# Editing a minibinder against a putative Ig domain-containing protein from Pseudoscardovia radai

Target sequence: ATVTVDGLPDGLEYKDGAITGTPKAAGTSQVTVTASNGVGEKAVKTFKLTVNEAPVISTESLAAAQTGAAYSEDVTVTGTPAPTVDVSGLPAGLGYKDGKIAGTPTKSGEFTVVVSATNGTADPVTRELKLTVNEAASIATDALADGIAGQEYAQPIETA

Starting binder: SEEEEEENEELKEKLEQELIKLEMEEEIFNEGNRKFQNFMQDIFDELEEKYGLNMQGFEDKFAIFMAKFWVMVQRIFQKLRQMLEEMIEKLQ

Backbone model:
């Protein structure tokens, strides 16, 4: 029987009874297979071929944060279908939502932040990132003492 | 046969409902996982603040463990979805 295959996406070909190759782009294709043995009408069947893209976590580093200061850093994750992302290890005050690590951290230190992603098609991927949160300067003095006009005044300011 | 095709279509619909349920369970898991991690971070912070315990090393291990756990669960969901999709494909 003679078999022909039409509609293959780029990177795939029909050869030696099989569709083989390395697809170049994600997408959905309609693939039509026609078989004929020279007797009667040809057999035709149409198939849906879906090509996905594995998740990729492109973010390689996180900028340092500072306690008490607003922070926002993008976490770039690509894939087809769009990946679901989990982030673990975020310090207090930071959260992950819609592709961003954001918030106002309250605890200084060095934190291991692990980004993981899946789109249900390829094996999930993981990347460990370091997040440094620096201690912001602080003023420990609670109040300034009252002064008297014409009299010498001194009030220490305590800092950390 | 026509009766067999009707029975296959009914089974296909039930399996498609199971796929929708599985997707809902995945979302529930992800939401619960986030809440659990937030809860645990609050505990680590409280232990350090109120009792002076140094939790840094444990926090790092916990972060890595939670990521591995999440990946394991995602692999299970992927396998289950694949099995359901294969069953549906056989009914067409």
């Amino acid at each position: 029987a003679t078999v022909t295959v039409d509609g293959l996406p780029d990177g795939l070909e029909y050869k030696d009874g099989a569709i083989t190759g390395t697809p170049k782009a994600a997408g959905t294709s309609q693939v039509t297979v026609t078989a004929s043995n020279g007797v009667g009408e040809k057999a035709v069947k149409t198939f849906k071929l879906t090509v996905n893209e594995a998740p990729v976590i492109s973010t390689e580093s996180l900028a340092a944060a500072q306690t008490g200061a607003a922070y926002s850093e993008d976490v770039t994750v690509t894939g087809t279908p769009a990946p679901t992302v989990d982030v673990s290890g975020l310090p207090a005050g930071l959260g992950y939502k819609d592709g961003k690590i954001a918030g106002t951290p309250t605890k200084s230190g060095e934190f291991t932040v692990v980004v993981s992603a899946t789109n249900g098609t390829a094996d999930p991927v993981t990347r460990e990132l370091k997040l440094t949160v620096n201690e912001a300067a602080s003023i420990a003095t609670d109040a300034l003492a009252d002064g008297i006009a014409g009299q010498e005044y001194a009030q220490p300011i305590e800092t950390a | 046969s026509e009766e067999e095709e009707e029975e296959n279509e009914e089974l296909k619909e039930k399996l498609e409902q199971e796929l929708i349920k599985l997707e809902m369970e995945e979302e529930i898991f992800n939401e619960g996982n986030r809440k659990f991690q937030n809860f645990m971070q609050d505990i680590f912070d409280e232990l350090e603040e109120k009792y002076g315990l140094n939790m840094q090393g444990f926090e790092d291990k916990f972060a890595i463990f939670m990521a591995k756990f999440w990946v394991m669960v995602q692999r299970i969901f992927q396998k289950l979805r694949q099995m359901l999709e294969e069953m549906i494909e056989k009914l067409q």

All structures and binding changes described here were predicted computationally, not observed.

## Round 1: arginine 34 to glutamate

This edit in the binder's first helix was predicted to be harmless. Arg34 had only grazed the target's Asp86 and Val87, and glutamate made no lasting contact, suggesting little was at stake. The starting design remained the parent.

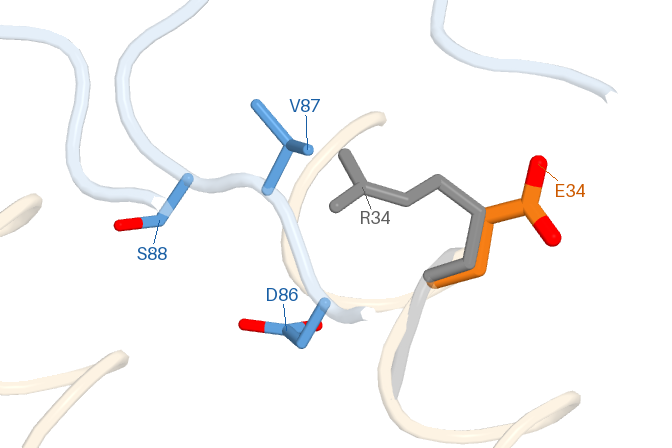
Arginine 34 to glutamate near Asp86, Val87 and Ser88, with the old side chain gray, the new one orange and target residues blue. Each close-up shows one of several predicted models, with close polar atoms joined by dashes; only those that persist from model to model count as bonds in the text.

## Round 2: glutamine 41 to arginine

Arginine at this first-helix position was expected to enhance affinity, and the variant became the parent. Gln41 had scarcely reached the target's loop at Leu90 and Ala92, whereas Arg41 lay against Pro91 and Ala92. The longer side chain probably supplied useful packing, although binder Asp60 lost its hydrogen bond to the backbone of target Thr112.

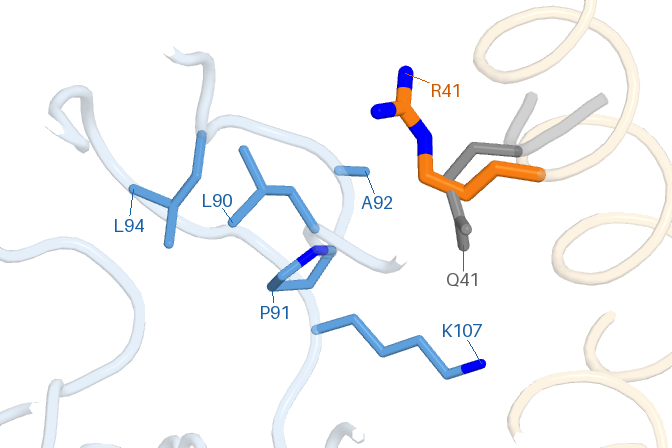
Glutamine 41 to arginine beside target Leu90, Pro91 and Ala92.

## Round 3: glutamate 59 to leucine, alanine 63 to histidine

These second-helix edits came out behind in the prediction. Leucine gave up Glu59's salt bridge to target Lys107. His63 kept alanine's backbone hydrogen bond to target Ser88 and added packing against Gly89, but binder Asn33 and Gln37 lost their hold on that strand. Either the missing charge or the added bulk could have been responsible.

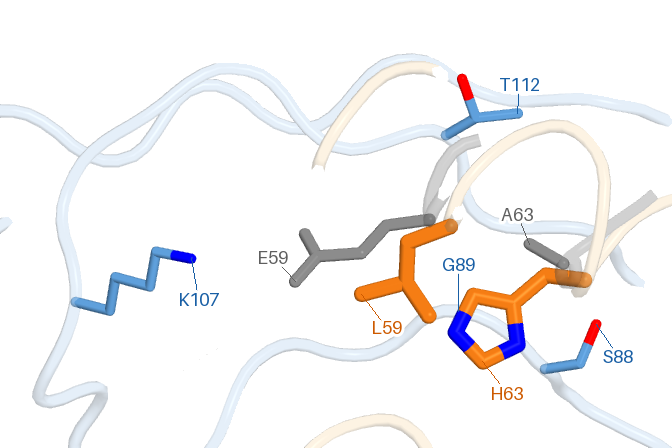
Glutamate 59 to leucine and alanine 63 to histidine with target Ser88, Gly89 and Lys107.

## Round 4: aspartate 45 to glutamine, aspartate 60 to glutamine

The pair scored level with the parent in silico and was not kept. In the first helix, Gln45 lost the salt bridge to target Lys107; in the second, Gln60 still rested on target Thr112 but no longer hydrogen-bonded to it. New bonds from binder Arg41 to the target backbone at Pro91 and Leu94 may have compensated.

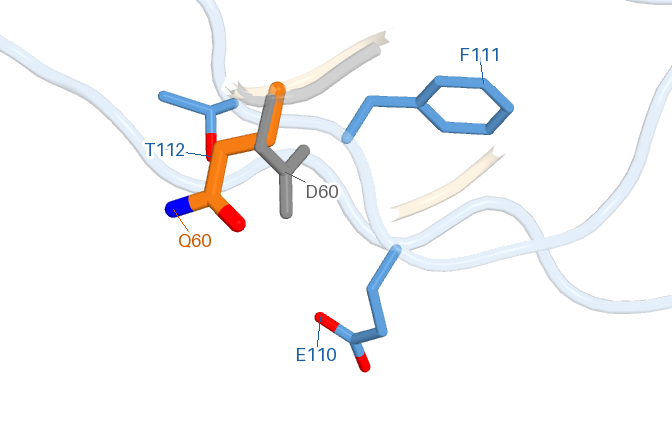
Aspartate 60 to glutamine near target Glu110, Phe111 and Thr112.

## Round 5: arginine 75 to asparagine

Shortening this second-helix residue was predicted to be harmful. Asparagine preserved the packing against target Pro124 but lost the salt bridge to Asp123. That acidic loop apparently favored a long, positive partner, though binder Asn33 also lost its bond to target Asp86.

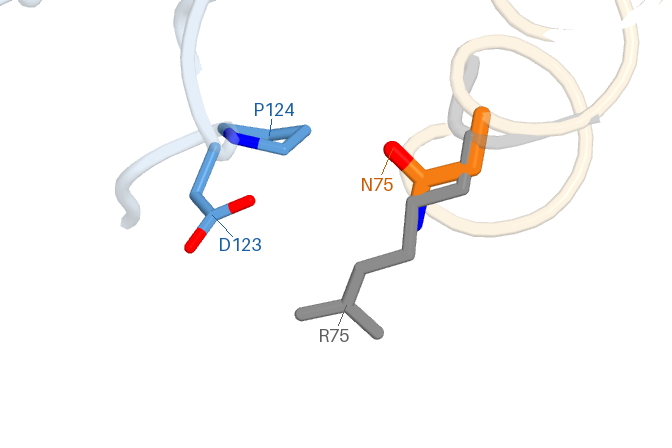
Arginine 75 to asparagine beside target Asp123 and Pro124.

## Round 6: arginine 34 to lysine, aspartate 60 to glutamate

Together these edits left predicted affinity about the same, and the parent stayed. Lys34 found no steady partner, while Glu60 reproduced aspartate's hydrogen bonding and packing with target Thr112. There seemed to be room for the longer acid, but no reward.

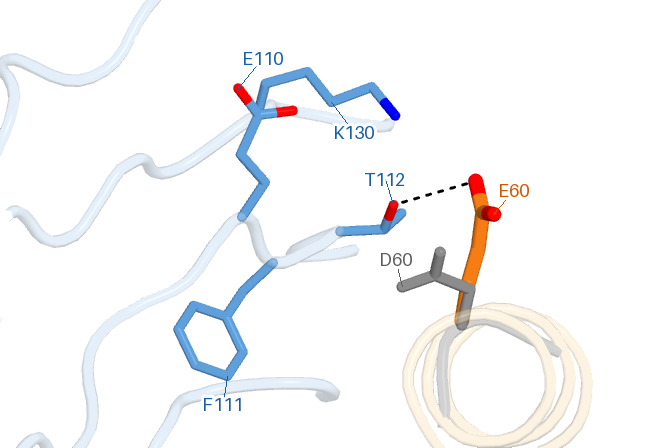
Aspartate 60 to glutamate among target Glu110, Phe111, Thr112 and Lys130.

## Round 7: glutamate 4 to glutamine, arginine 34 to glutamine

This first-helix pair came out even in the prediction and was set aside. Residue 4 stayed clear of the target. Gln34 replaced a glancing contact with hydrogen bonds to target Asp86 and the Val87 backbone, perhaps gaining little because such bonds must displace water.

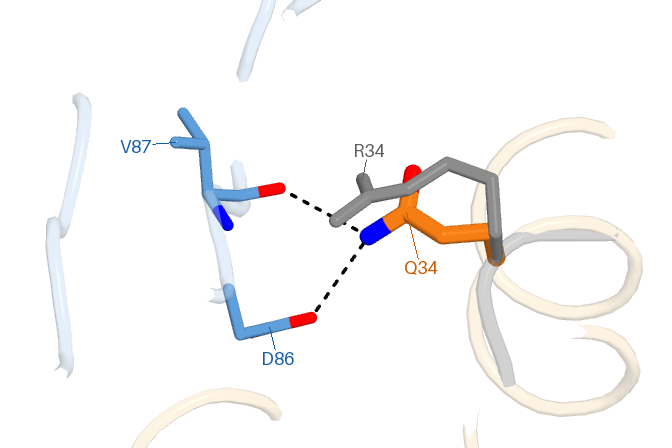
Arginine 34 to glutamine beside target Asp86 and Val87.

## Round 8: arginine 34 to lysine

On its own, lysine was predicted to be harmless and did not displace the parent. It brushed target Tyr96 instead of Asp86 and Val87, exchanging one marginal contact for another.

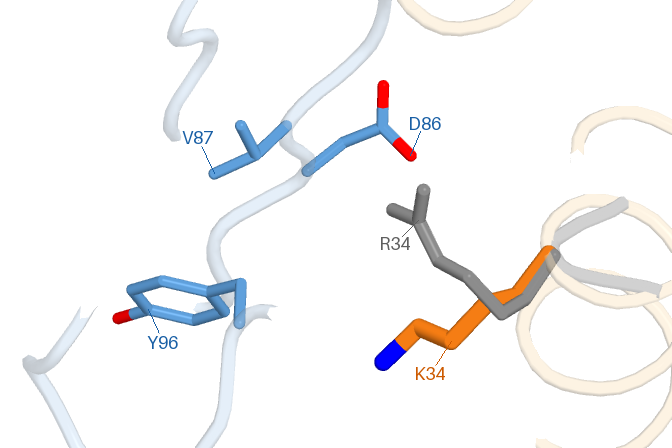
Arginine 34 to lysine with target Asp86, Val87 and Tyr96.

## Round 9: asparagine 30 to arginine, alanine 67 to threonine

The combination scored far below the parent in silico. Asn30, in the first helix, had hardly met the target; arginine formed a salt bridge with Asp86. In the second helix, Thr67 kept alanine's contact with target Val114, reached Thr126 and hydrogen-bonded to Ser88. Meanwhile binder Asn33 and Ala63 lost hydrogen bonds, and Trp70 left target Thr84. The added bulk may have disturbed the fit, but the edits' effects could not be separated.

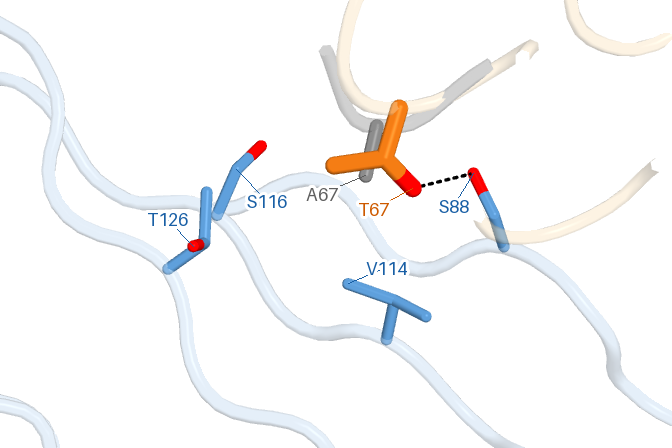
Alanine 67 to threonine among target Ser88, Val114, Ser116 and Thr126.

## Round 10: glutamine 37 to arginine

This first-helix edit neither outperformed nor underperformed in silico and was not retained. Arginine kept glutamine's packing against target Ser88, adding a salt bridge to Asp86 and a hydrogen bond to the Val87 backbone. Binder Asn33 lost its own bond to Asp86, possibly offsetting the gain.

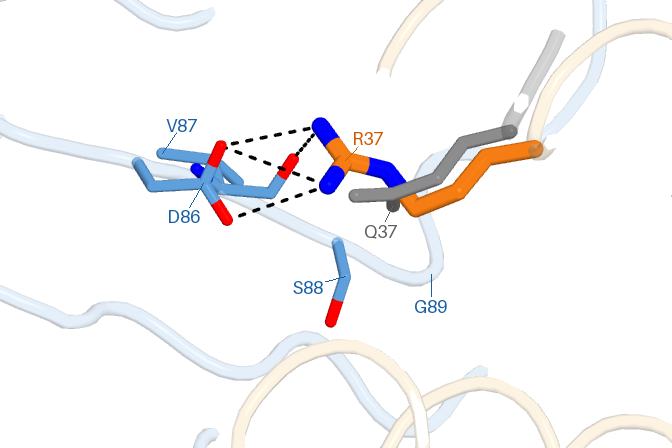
Glutamine 37 to arginine along target Asp86 through Gly89.

## Round 11: tryptophan 70 to asparagine

Replacing this second-helix tryptophan was expected to reduce affinity sharply. Trp70 had spanned neighboring target strands, covering Thr84, Asp86, Ser116, Ala117 and Thr118. With asparagine, no reliable binding arrangement emerged, presumably because a small amide could not replace the broad ring.

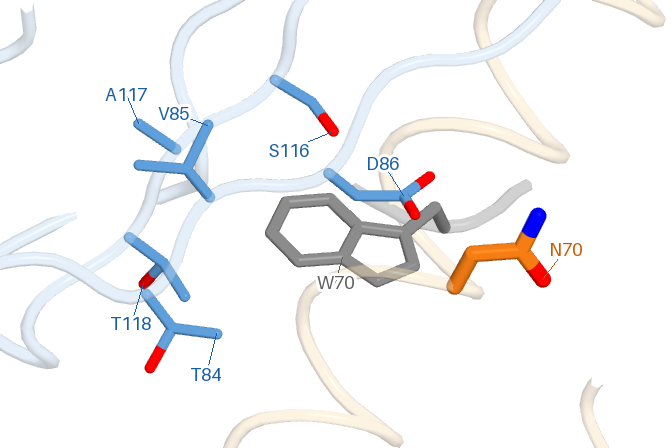
Tryptophan 70 to asparagine over target Thr84 through Asp86 and Ser116 through Thr118.

## Round 12: alanine 67 to leucine

Leucine here was predicted to be very harmful. Ala67 had sat against target Val114, and the variant could not be placed on the target with confidence. The helix probably approached too closely to admit a larger side chain, consistent with the earlier threonine variant.

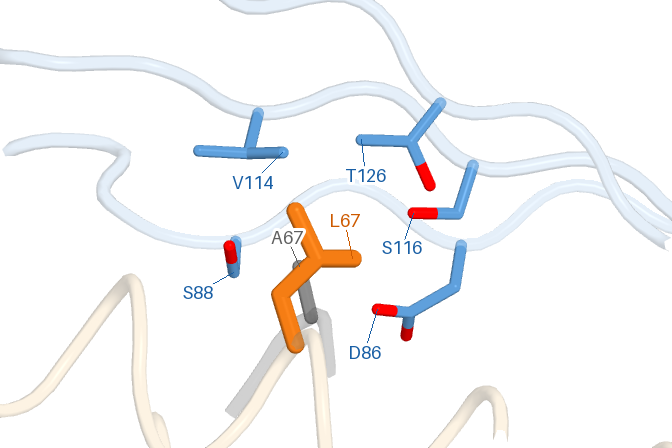
Alanine 67 to leucine, laid onto the parent's pose, near target Ser88, Val114 and Thr126.

## Round 13: glutamate 59 to arginine, tryptophan 70 to lysine

This pair came out far behind in the prediction. No trustworthy complex was obtained, so the new contacts were unknown. Arg59 put a positive charge where glutamate had paired with target Lys107, and Lys70 removed the aromatic ring. Given round 11, losing tryptophan alone might have sufficed.

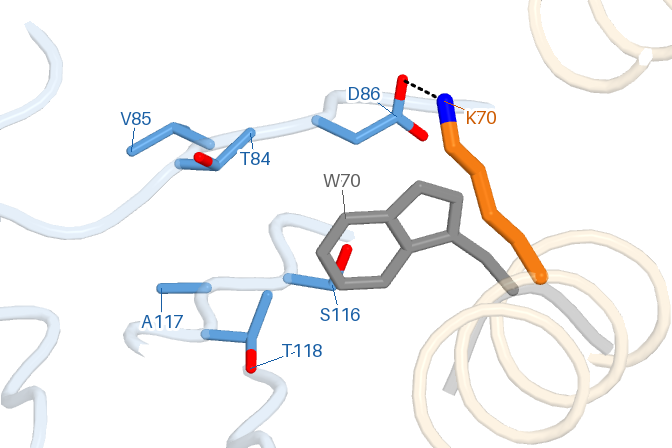
Tryptophan 70 to lysine over target Thr84 through Asp86 and Ser116 through Thr118.

## Round 14: arginine 34 to valine

Valine brought no appreciable change in predicted affinity, leaving the parent in place. It lacked even arginine's faint contact with target Asp86 and Val87, reinforcing the impression that this position lay on the margin of the interface.

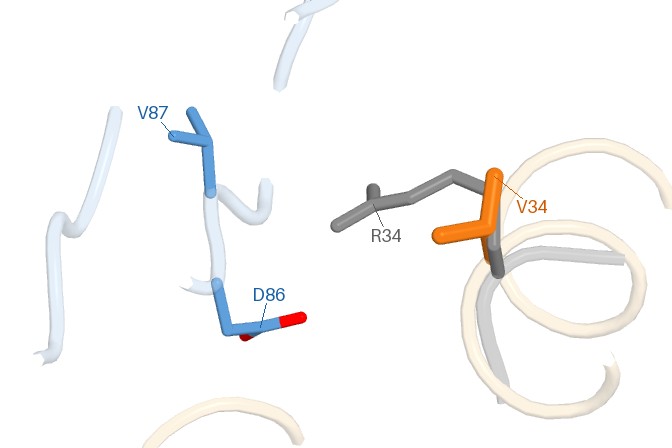
Arginine 34 to valine near target Asp86 and Val87.

## Round 15: asparagine 33 to arginine, glutamine 92 to glutamate

These edits underperformed in silico. In the first helix, Arg33 turned a hydrogen bond with target Asp86 into a salt bridge, but binder Gln37 lost its packing against target Ser88. The binder's terminal residue 92 made no steady contact in either form. Arginine unsettling its neighbor was a plausible, untested explanation.

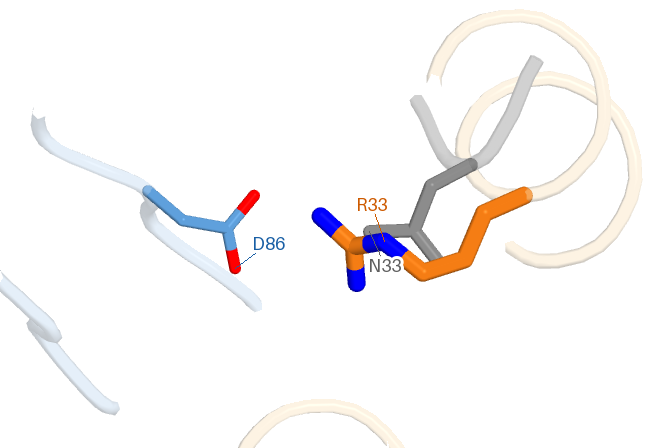
Asparagine 33 to arginine beside target Asp86.

## Round 16: glutamate 59 to aspartate, valine 71 to histidine

This second-helix pair was expected to reduce affinity greatly. The shorter Asp59 no longer reached target Lys107. His71 retained valine's packing against target Pro124 and hydrogen-bonded to Ser116 and Thr126, but binder Arg75 lost both Asp123 and Pro124. The broken salt bridges may have outweighed the new bonds, though neither edit was tested alone.

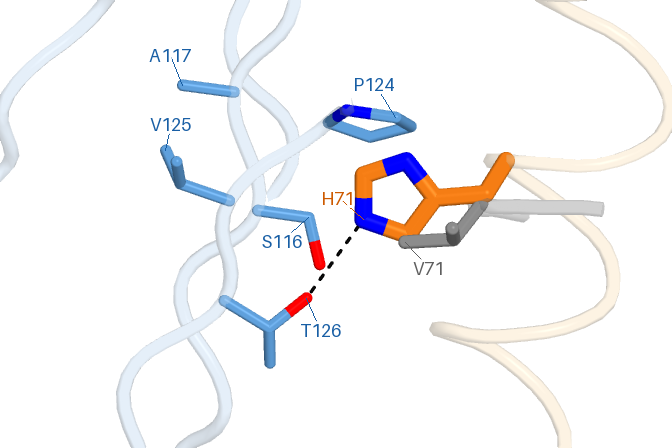
Valine 71 to histidine among target Ser116, Pro124 and Thr126.

## Round 17: glutamine 37 to lysine, aspartate 60 to asparagine

The pair was predicted to be helpful, and the variant became the parent. Lys37 kept the packing against target Ser88 and added a salt bridge to Asp86 and hydrogen bonds to Ser88 and the Val87 backbone. Unlike arginine there, it left binder Asn33 bonded to Asp86.

Where Asp60 had engaged only target Thr112, Asn60 hydrogen-bonded to the backbone of Glu110 and Thr112 and lay against Phe111 and Thr112. An amide can donate as well as accept hydrogen bonds, which may have suited this strand at asparagine's length; the longer glutamine had made none. Neither edit could be credited individually.

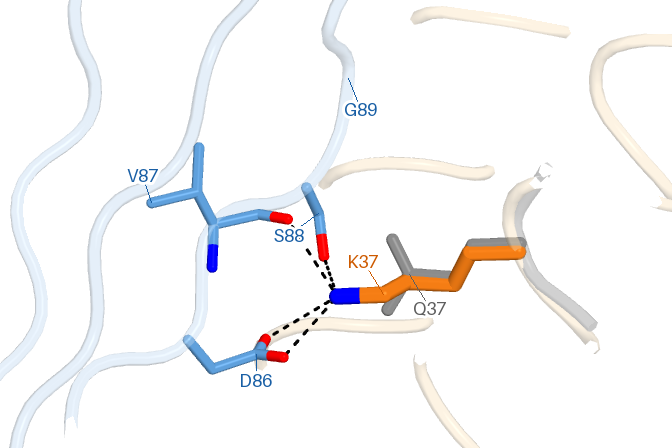
Glutamine 37 to lysine along target Asp86 through Gly89.

## Round 18: alanine 63 to glutamine

Glutamine scored below the new parent in silico and was dropped. It kept alanine's packing against target Ser88 and gained packing and a backbone hydrogen bond at Gly89. However, binder Glu59 lost target Lys107, and binder Asn60 lost Glu110 and Phe111. As with histidine, extra bulk here may have displaced neighboring contacts.

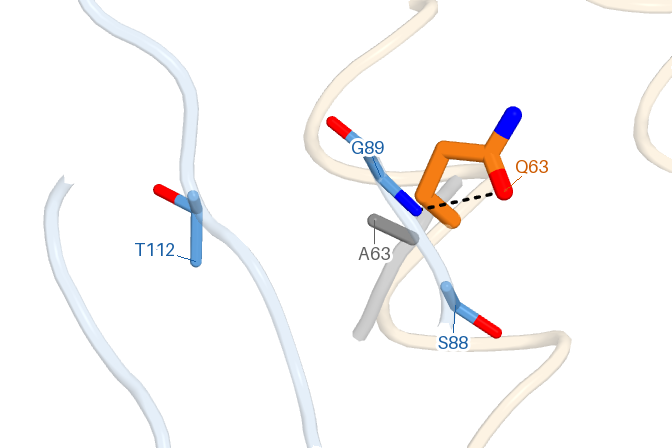
Alanine 63 to glutamine near target Ser88, Gly89 and Thr112.

## What the predictions favored

The best design came from round 17. It carried glutamine 37 to lysine, glutamine 41 to arginine and aspartate 60 to asparagine, and scored far above the start in silico, with a confidently modelled interface.

Final binder: SEEEEEENEELKEKLEQELIKLEMEEEIFNEGNRKFKNFMRDIFDELEEKYGLNMQGFENKFAIFMAKFWVMVQRIFQKLRQMLEEMIEKLQ

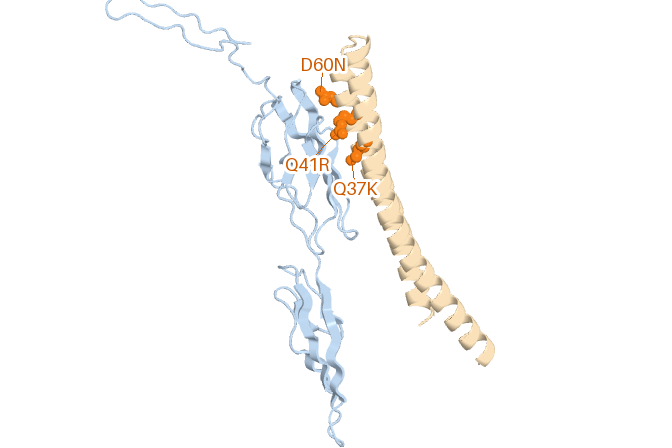
The final complex, with the target pale blue, the binder pale orange and side chains differing from the start as orange spheres.

On the binder's second helix, the predictions favored the broad ring of Trp70 across the target's strands, small alanines at 63 and 67, and a positive Arg75 facing target Asp123. On the first, they favored a long Arg41 against target Pro91 and Ala92. Lys37, by target Asp86, and Asn60, by the Glu110 to Thr112 backbone, were favored as a pair.

Evidence for keeping binder Asn33, Val71 and Glu59, the last pairing with target Lys107, came only from combined edits. Position 34 tolerated every side chain tried. The predictions argued against removing the tryptophan, enlarging the close-set alanines, or adding polar contacts at the expense of existing ones.